# A nanobody against a Nocardia helix-turn-helix protein

The site on this target, a helix-turn-helix DNA binding domain protein from Nocardia, poses a problem of mixed chemistry. Its helices display greasy side chains among charged ones, and its loops expose polar backbone. A binder must cover the nonpolar surface without stripping water from polar groups that it cannot pair.

Target sequence: MIYESSRSITSSLTPEWARRSISDEEPAWELSWRPEQRFTREQARDAMELTQILSDPHSGTEGHRRAEEIAEWLGISVADAAEALYRRKLERGQS

Starting nanobody (VHH): EVQLVESGGGLVQPGRSLTLSCAASGFTDSIEFMTWYRQAPGKQRELVAFIVNLYTVYADSVKGRFTISRDNAKNSIYLQMNSLRPEDTALYYCAALARDPGRPGDYIQYWGQGTQVTVSS

In silico complex, binder last:
Amino acid sequence: MIYESSRSITSSLTPEWARRSISDEEPAWELSWRPEQRFTREQARDAMELTQILSDPHSGTEGHRRAEEIAEWLGISVADAAEALYRRKLERGQS
Amino acid sequence: EVQLVESGGGLVQPGRSLTLSCAASGFTDSIEFMTWYRQAPGKQRELVAFIVNLYTVYADSVKGRFTISRDNAKNSIYLQMNSLRPEDTALYYCAALARDPGRPGDYIQYWGQGTQVTVSS
Repeated sequence: MIYESSRSITSSLTPEWARRSISDEEPAWELSWRPEQRFTREQARDAMELTQILSDPHSGTEGHRRAEEIAEWLGISVADAAEALYRRKLERGQS
Repeated sequence: EVQLVESGGGLVQPGRSLTLSCAASGFTDSIEFMTWYRQAPGKQRELVAFIVNLYTVYADSVKGRFTISRDNAKNSIYLQMNSLRPEDTALYYCAALARDPGRPGDYIQYWGQGTQVTVSS
């Protein structure tokens, strides 16, 4: 589930987040898993949907199709996103 | 009790194929990533491939030769290894990255015992 406020977007499925920068410069939104890039609110919302799809074992082929649409729109690859999310979750995990 | 069990390793000649299997048990829909790693003698363990949802990621050294797949009904993954080379010789490990039920937002990496693949002429 996605939870959105004026300054943050969070998810019940993943610890990743998006937030609006305190700067008024546009694009103003940042993602926890891609800190070097800024996004519009719409891009950030779609990027959070991508992280939910990748975190949801039941998203299926429709989820895959949607993830590819988002990645294309954002100018990234789903593979790069998946790898970034994997590394971040490993840092939180213990083995 | 959580368990990952690999199988399918063996001795094969260069250019041949081998399929590894990994069965996961004791997990309750908490696994997000399933991964194959390998470790050759004297080297660090390296990621070979992982699968998250329906999406797959491969190390550059195996792209086009190896295919990871998953059967969600059996909580199992497979690694189809084609065009095997001597440098693919390693102990192959299955791993699962799962949500920690006691620490929401945190994850636990579980490991299998490994299965040996030896590619030799």

All structures and effects described here come from computation, with outcomes judged by scoring the interface rather than by experiment. Numbering is sequential along each chain and follows no antibody scheme. Target residues are always marked as such, and all others belong to the nanobody.

In the starting model, the nanobody's framework and its three binding loops, CDR1 to CDR3, surround target Y86. CDR2 also reaches toward target H64, and CDR3 toward target R92. Each round applies mutations to the best design so far.

## The target's central loop and its flanking helices

Round 1 makes D29→T in CDR1 and R99→T in CDR3. D29 only grazes target P57 and H58, while R99 hydrogen-bonds to the backbone of target S55. The pair is predicted to weaken binding and is dropped. Neither threonine holds a lasting contact, so the short side chain at 99 probably cannot reach the backbone as arginine does.

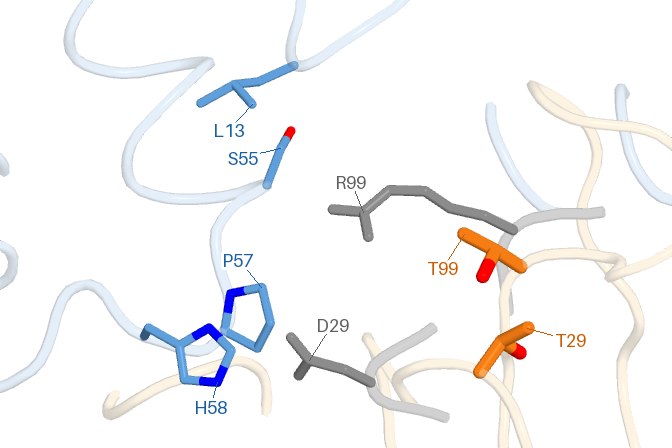
R99→T and D29→T near target S55, P57 and H58, with old side chains gray, new ones orange and target residues blue. Here and below, any dashes link polar atoms that lie close in one sampled model; only those that persist from model to model count as bonds in the text.

Round 2 combines L54→N in CDR2 with L97→S in CDR3. L54 rests on target G60, T61 and H64, and L97 on target Y86, K89 and L90. The variant scores far below the starting design. It cannot be placed reliably on the target, plausibly because two nonpolar contacts give way to polar groups that prefer water.

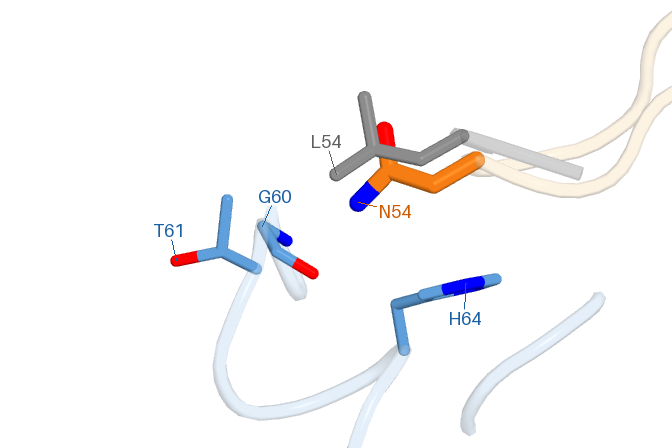
L54→N, laid onto the earlier pose, beside target G60, T61 and H64.

Round 3 makes Y55→F in CDR2, where the tyrosine lies against target L54, H64 and V78. This mutation is predicted to strengthen binding and is carried forward. Phenylalanine keeps those neighbours and adds target A67 and E68. Only a hydroxyl has gone, which suggests that the ring settles better into this largely nonpolar pocket without a polar tip.

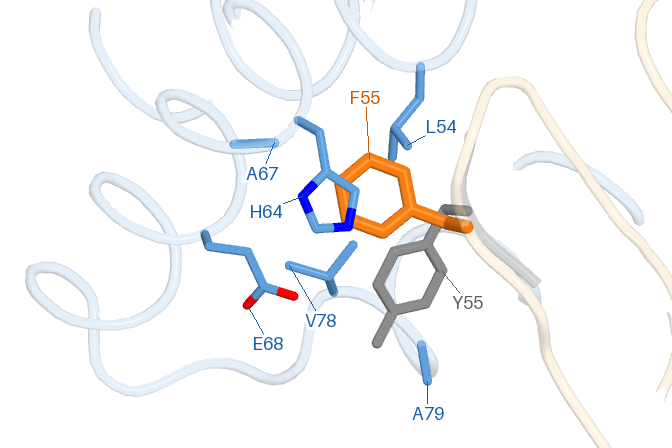
Y55→F among target L54, H64, A67, E68 and V78.

## Along the helix bearing target Y86

Round 4 pairs V57→P in CDR2 with D106→G in CDR3. V57 touches target A79, and D106 forms a salt bridge with target R92. The result is expected to be a much weaker binder than the best design so far. The nanobody shifts: proline meets target V78 and A79, the salt bridge disappears, and T35 loses its hold on target Y86. Both mutations alter backbone flexibility, so either could disturb the fit.

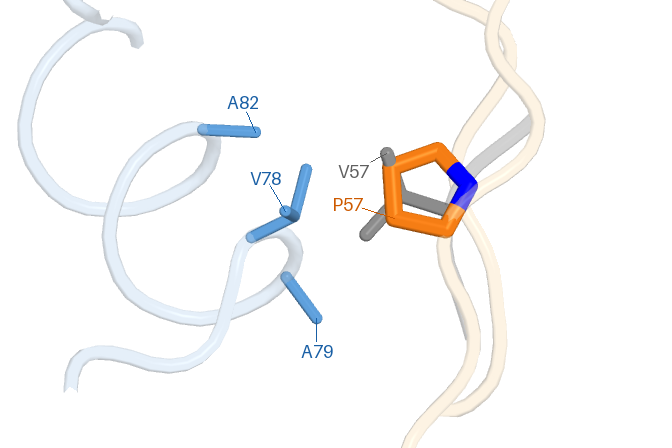
V57→P near target V78, A79 and A82, with the old binder laid onto the new pose.

Round 5 changes CDR1 with E32→Y and T35→I. E32 pairs with the charge of target K89, while T35 touches and hydrogen-bonds to target Y86. The variant is predicted to bind far more weakly, and no dependable pose emerges. Tyrosine cannot make the salt bridge and isoleucine lacks threonine's hydroxyl, but their costs cannot be separated.

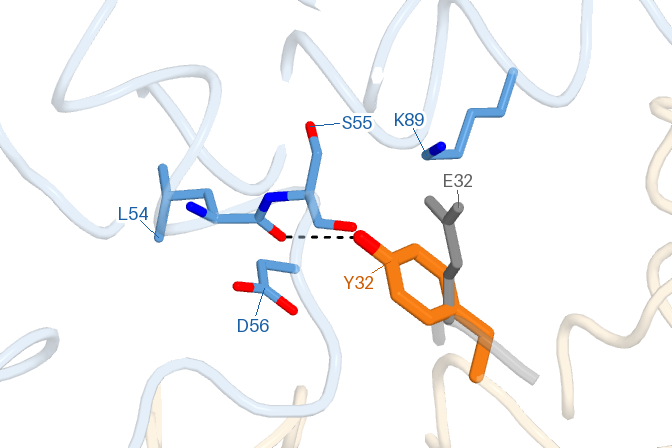
E32→Y with target L54, S55, D56 and K89.

Round 6 introduces V57→Y and L97→D, replacing the valine on target A79 and the leucine on target Y86, K89 and L90. It scores far below the best design so far. There is no trustworthy pose to inspect. One likely cost is putting aspartate's charge where leucine covers an aromatic ring and nearby hydrocarbon.

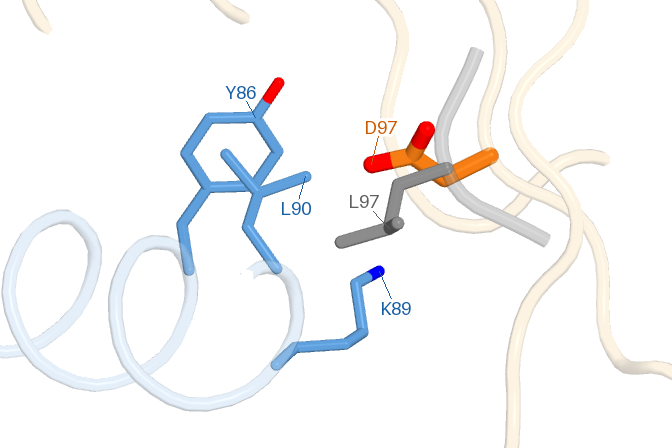
L97→D with target Y86, K89 and L90.

Round 7 alters CDR3 with G105→F and Y107→E. The backbone of G105 hydrogen-bonds to target R92, and Y107 leans on target K89 and R92. Together they are predicted to weaken binding. F105 spreads over target S12 through P15, and E107 forms a salt bridge with target K89, but R99 now sits near that same positive charge and some CDR1 and CDR2 contacts vanish. The new contacts may not repay the loss of the ring at 107.

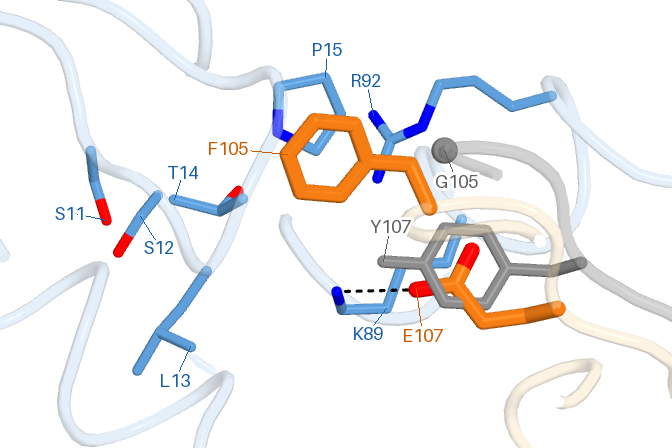
G105→F and Y107→E with target S12 through P15, K89 and R92.

## The pocket beside target H64

Round 8 enlarges two CDR2 rings through F50→Y and F55→W. F50 covers target A82, E83 and Y86, while F55 occupies the pocket of target L54, H64, A67, E68 and V78. A far weaker binder is expected, and its position on the target is uncertain. Tryptophan may be too large for the pocket, although the hydroxyl at 50 could contribute.

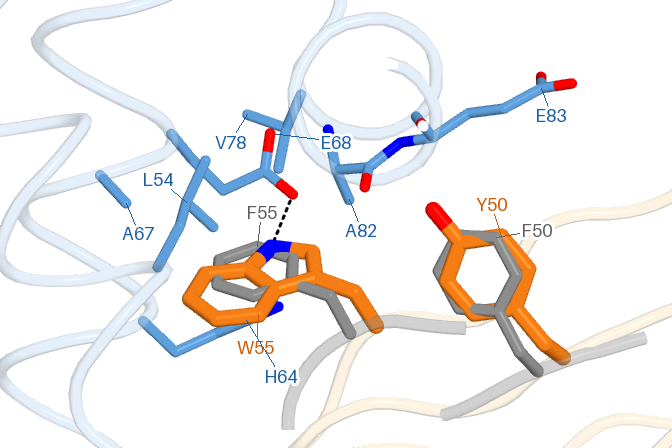
F55→W and F50→Y with target L54, H64, V78, A82 and E83.

Round 9 makes F55→R in that same pocket, together with D106→A at the salt bridge to target R92. These mutations are predicted to weaken binding greatly. No reliable arrangement is found, so the explanation is only an inference: a charge enters a mostly nonpolar recess while an ion pair is removed elsewhere.

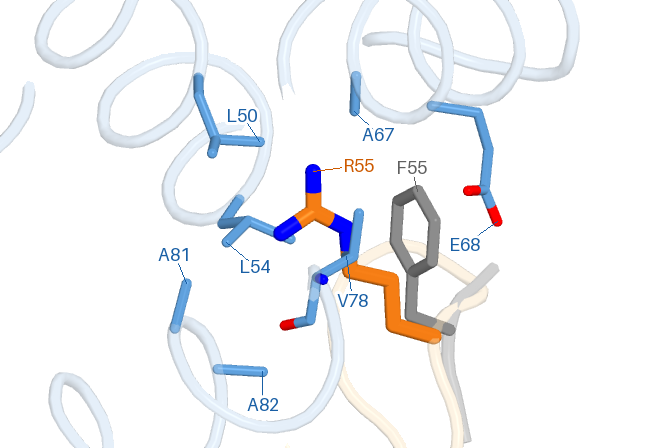
F55→R, laid onto the earlier pose, near target L54, A67, E68 and V78.

## Around target K89 and out to the loops

Round 10 combines F33→Y in CDR1 with G105→F. F33 lies on target Y86, and G105 bonds through its backbone to target R92. The variant scores above the best design so far, and both mutations are kept. Y33 stays on target Y86 while also touching and hydrogen-bonding to target K89. F105 covers target S12 through P15 and retains the backbone bond. Either gain could matter, and the result casts suspicion on Y107→E in round 7.

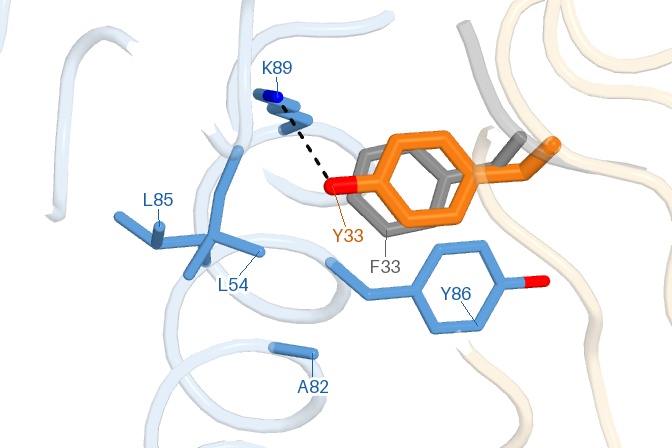
F33→Y with target A82, L85, Y86 and K89.

Round 11 tries E32→S and F50→Y. E32 has its salt bridge to target K89, and F50 sits on target A82, E83 and Y86. This design is predicted to bind more weakly. Y50 gains a hydrogen bond to the backbone of target E83, but S32 scarcely reaches target K89, and Y33 loses its bond to that lysine. The looser hold there may outweigh the gains.

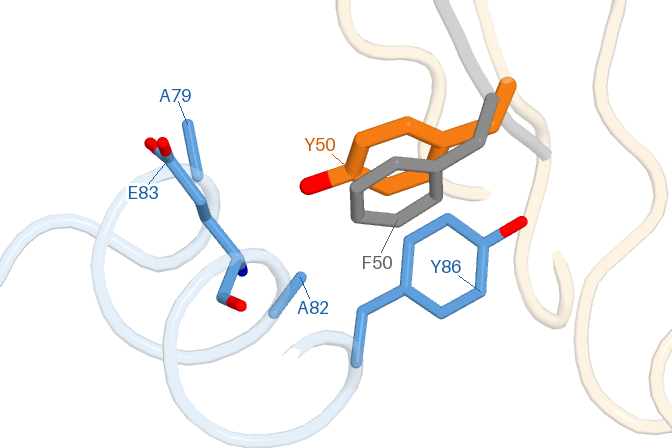
F50→Y with target A79, A82, E83 and Y86.

Round 12 makes Y33→S and L54→R. Y33 spans target Y86 and K89, while L54 contacts target G60, T61 and H64. The combination scores below the best design so far. Arginine keeps target H64 and hydrogen-bonds to target T61, whereas serine only brushes target Y86. Removing a ring from the middle of the interface is a plausible cost, though it is not tested alone.

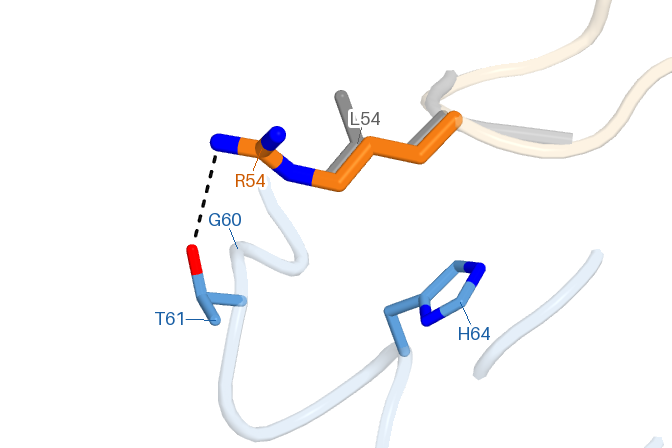
L54→R with target G60, T61 and H64.

## The backbone around target S55

Round 13 brings V52→Y and V57→Y into CDR2. V52 makes only glancing contact with target L54 and A82, and V57 rests on target A79. The variant is predicted to bind more tightly and becomes the best design so far. Y52 hydrogen-bonds to the backbone of target L54, S55 and D56 and lies against target L54, S55 and P57. Y57 reaches target E83 as well as A79. The larger residues appear to fill unused space, enough to offset E32 trading its salt bridge for contact with target P57.

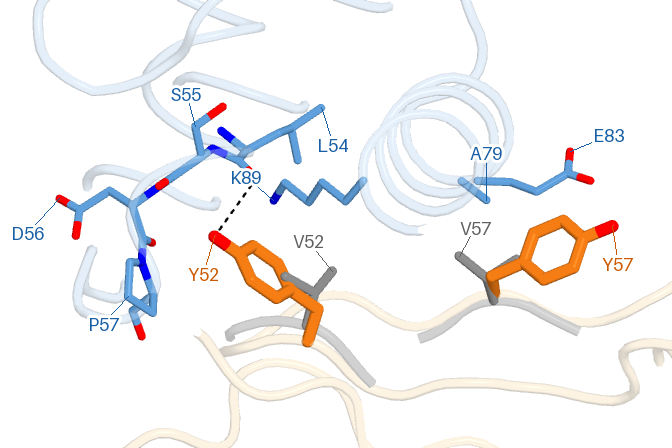
V52→Y and V57→Y with target L54 through P57, A79 and E83.

Round 14 makes Y52→N alone, replacing the tyrosine bonded to that stretch of target backbone. The mutation is predicted to weaken binding sharply. Asparagine makes no persistent contact, and N53 loses its bond to the backbone of target D56, although the E32 salt bridge returns. Position 52 apparently needs tyrosine's reach and surface, which a short polar group cannot supply.

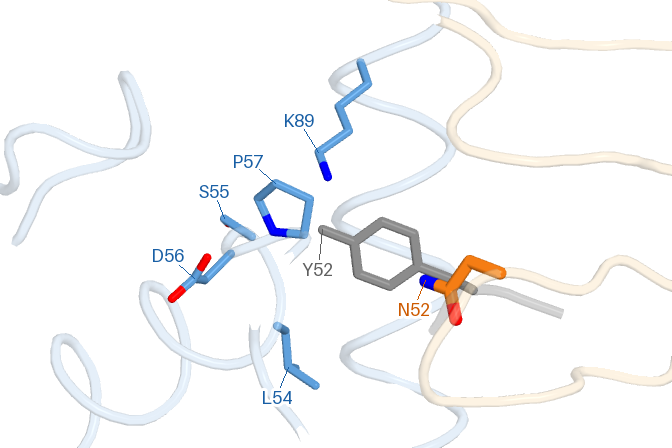
Y52→N with target L54 through P57 and K89.

## The cradle around target Y86

Round 15 tests T35→F at the CDR1 threonine that hydrogen-bonds to target Y86. It scores far below the best design so far. Phenylalanine touches the target ring but cannot make the bond, and both L47 and F50 lose contact with that ring. The added bulk probably crowds an already fitted cradle.

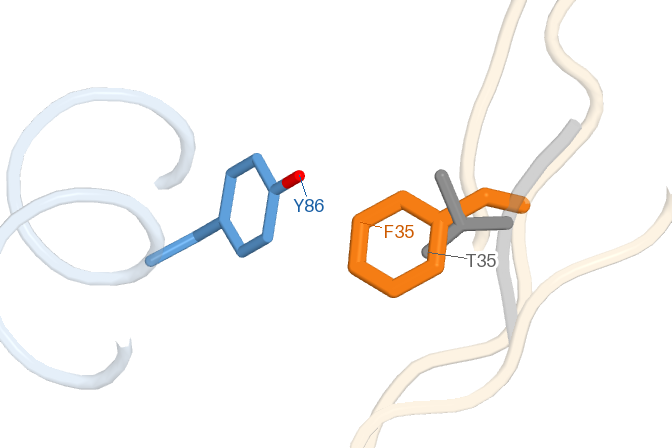
T35→F beside target Y86.

Round 16 pairs T35→Y with F105→Y. T35 bonds to target Y86, while F105 covers target L13, T14 and P15 and bonds through its backbone to target R92. The variant is expected to be a much weaker binder. Y35 does hydrogen-bond to target Y86, but framework Y37 no longer lies against that ring. Y105 loses target L13 and R92. Taken with round 15, this suggests that a hydroxyl does not make up for excess size at 35.

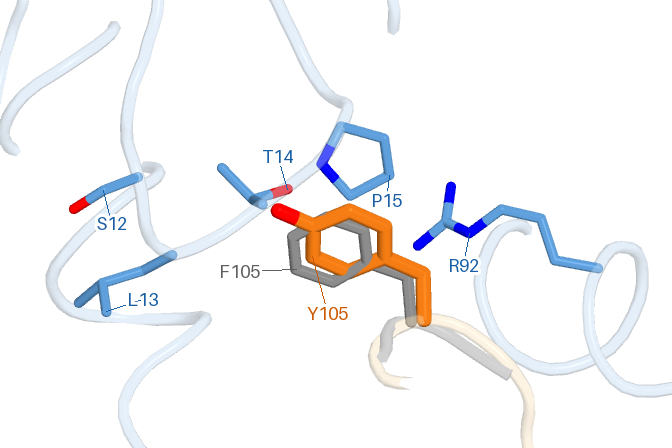
F105→Y with target S12 through P15 and R92.

## The rim near target P15 and K89

Round 17 makes F105→L and Y107→F. F105 lies across target L13 through P15, and Y107 rests on target K89. Predicted binding is essentially unchanged, and the mutations are not kept. Leucine retains only target P15, while F107 still lies on target K89. The hydroxyl at 107 seems dispensable, but the contacts do not explain why the smaller footprint at 105 brings no net cost.

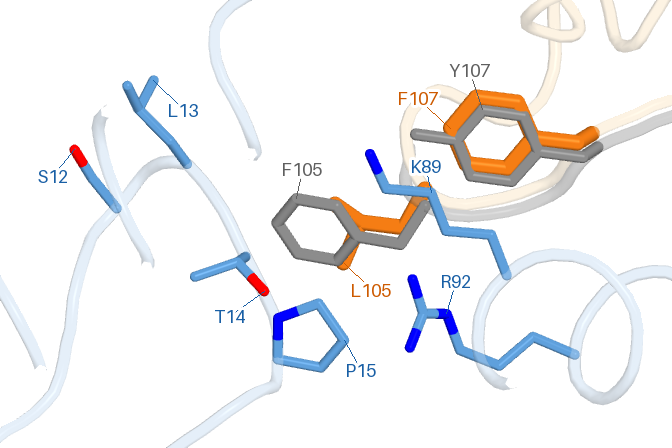
F105→L and Y107→F with target L13, T14, P15, K89 and R92.

Round 18 combines T56→P in CDR2 with Y107→T. T56 hardly meets target A79, and Y107 lies along target K89. The design is predicted to bind far more weakly. Proline has no stable contact, and T107 bonds to the backbone of target K89. Y33 loses its bond to that lysine, and Y37 its packing against target Y86. Proline may distort CDR2, the ring at 107 may be missed, or both.

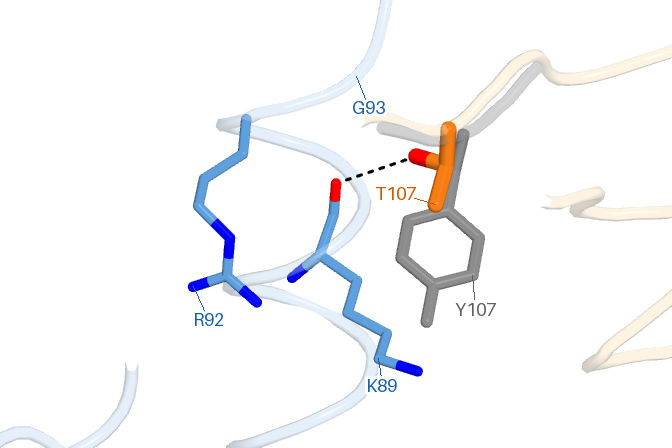
Y107→T with target K89, R92 and G93.

## The whole interface

The best design overall comes from round 13 and carries F33→Y, V52→Y, Y55→F, V57→Y and G105→F. It scores far above the starting nanobody, and its interface is modelled with confidence.

Final sequence: EVQLVESGGGLVQPGRSLTLSCAASGFTDSIEYMTWYRQAPGKQRELVAFIYNLFTYYADSVKGRFTISRDNAKNSIYLQMNSLRPEDTALYYCAALARDPGRPFDYIQYWGQGTQVTVSS

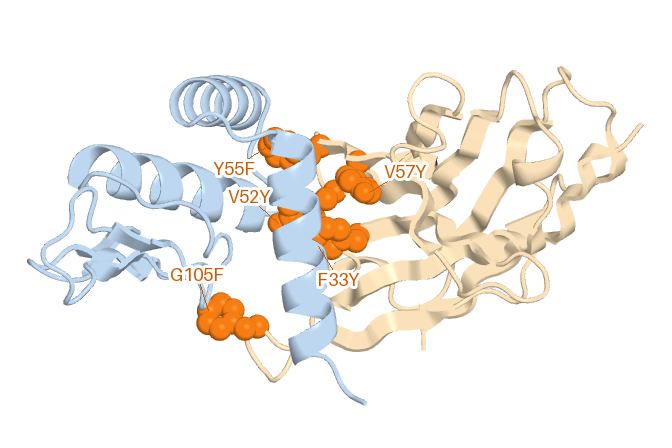
The whole final complex, with the target pale blue, the binder pale orange and side chains that differ from the start as orange spheres.

The predictions favor a close cradle around target Y86: rings at 33, 37 and 50, leucine at 97, and a small hydrogen-bonding threonine at 35. In CDR2 they favor phenylalanine at 55 for the nonpolar pocket and tyrosine at 52 to reach the target's backbone. Single mutations support the choices at 35, 52 and 55. The evidence for leucine at 54 and 97, tyrosine at 33 and 57, a hydrophobic side chain at 105 and a ring at 107 comes from paired mutations and is less certain.

The same predictions argue against bulk at 35, a short side chain at 52, charge or extra size at 55, polar replacements for the interface leucines, and proline at 56 or 57. Several lower-scoring variants gain a hydrogen bond or salt bridge, so new polar contacts look most useful when the packing around them stays intact.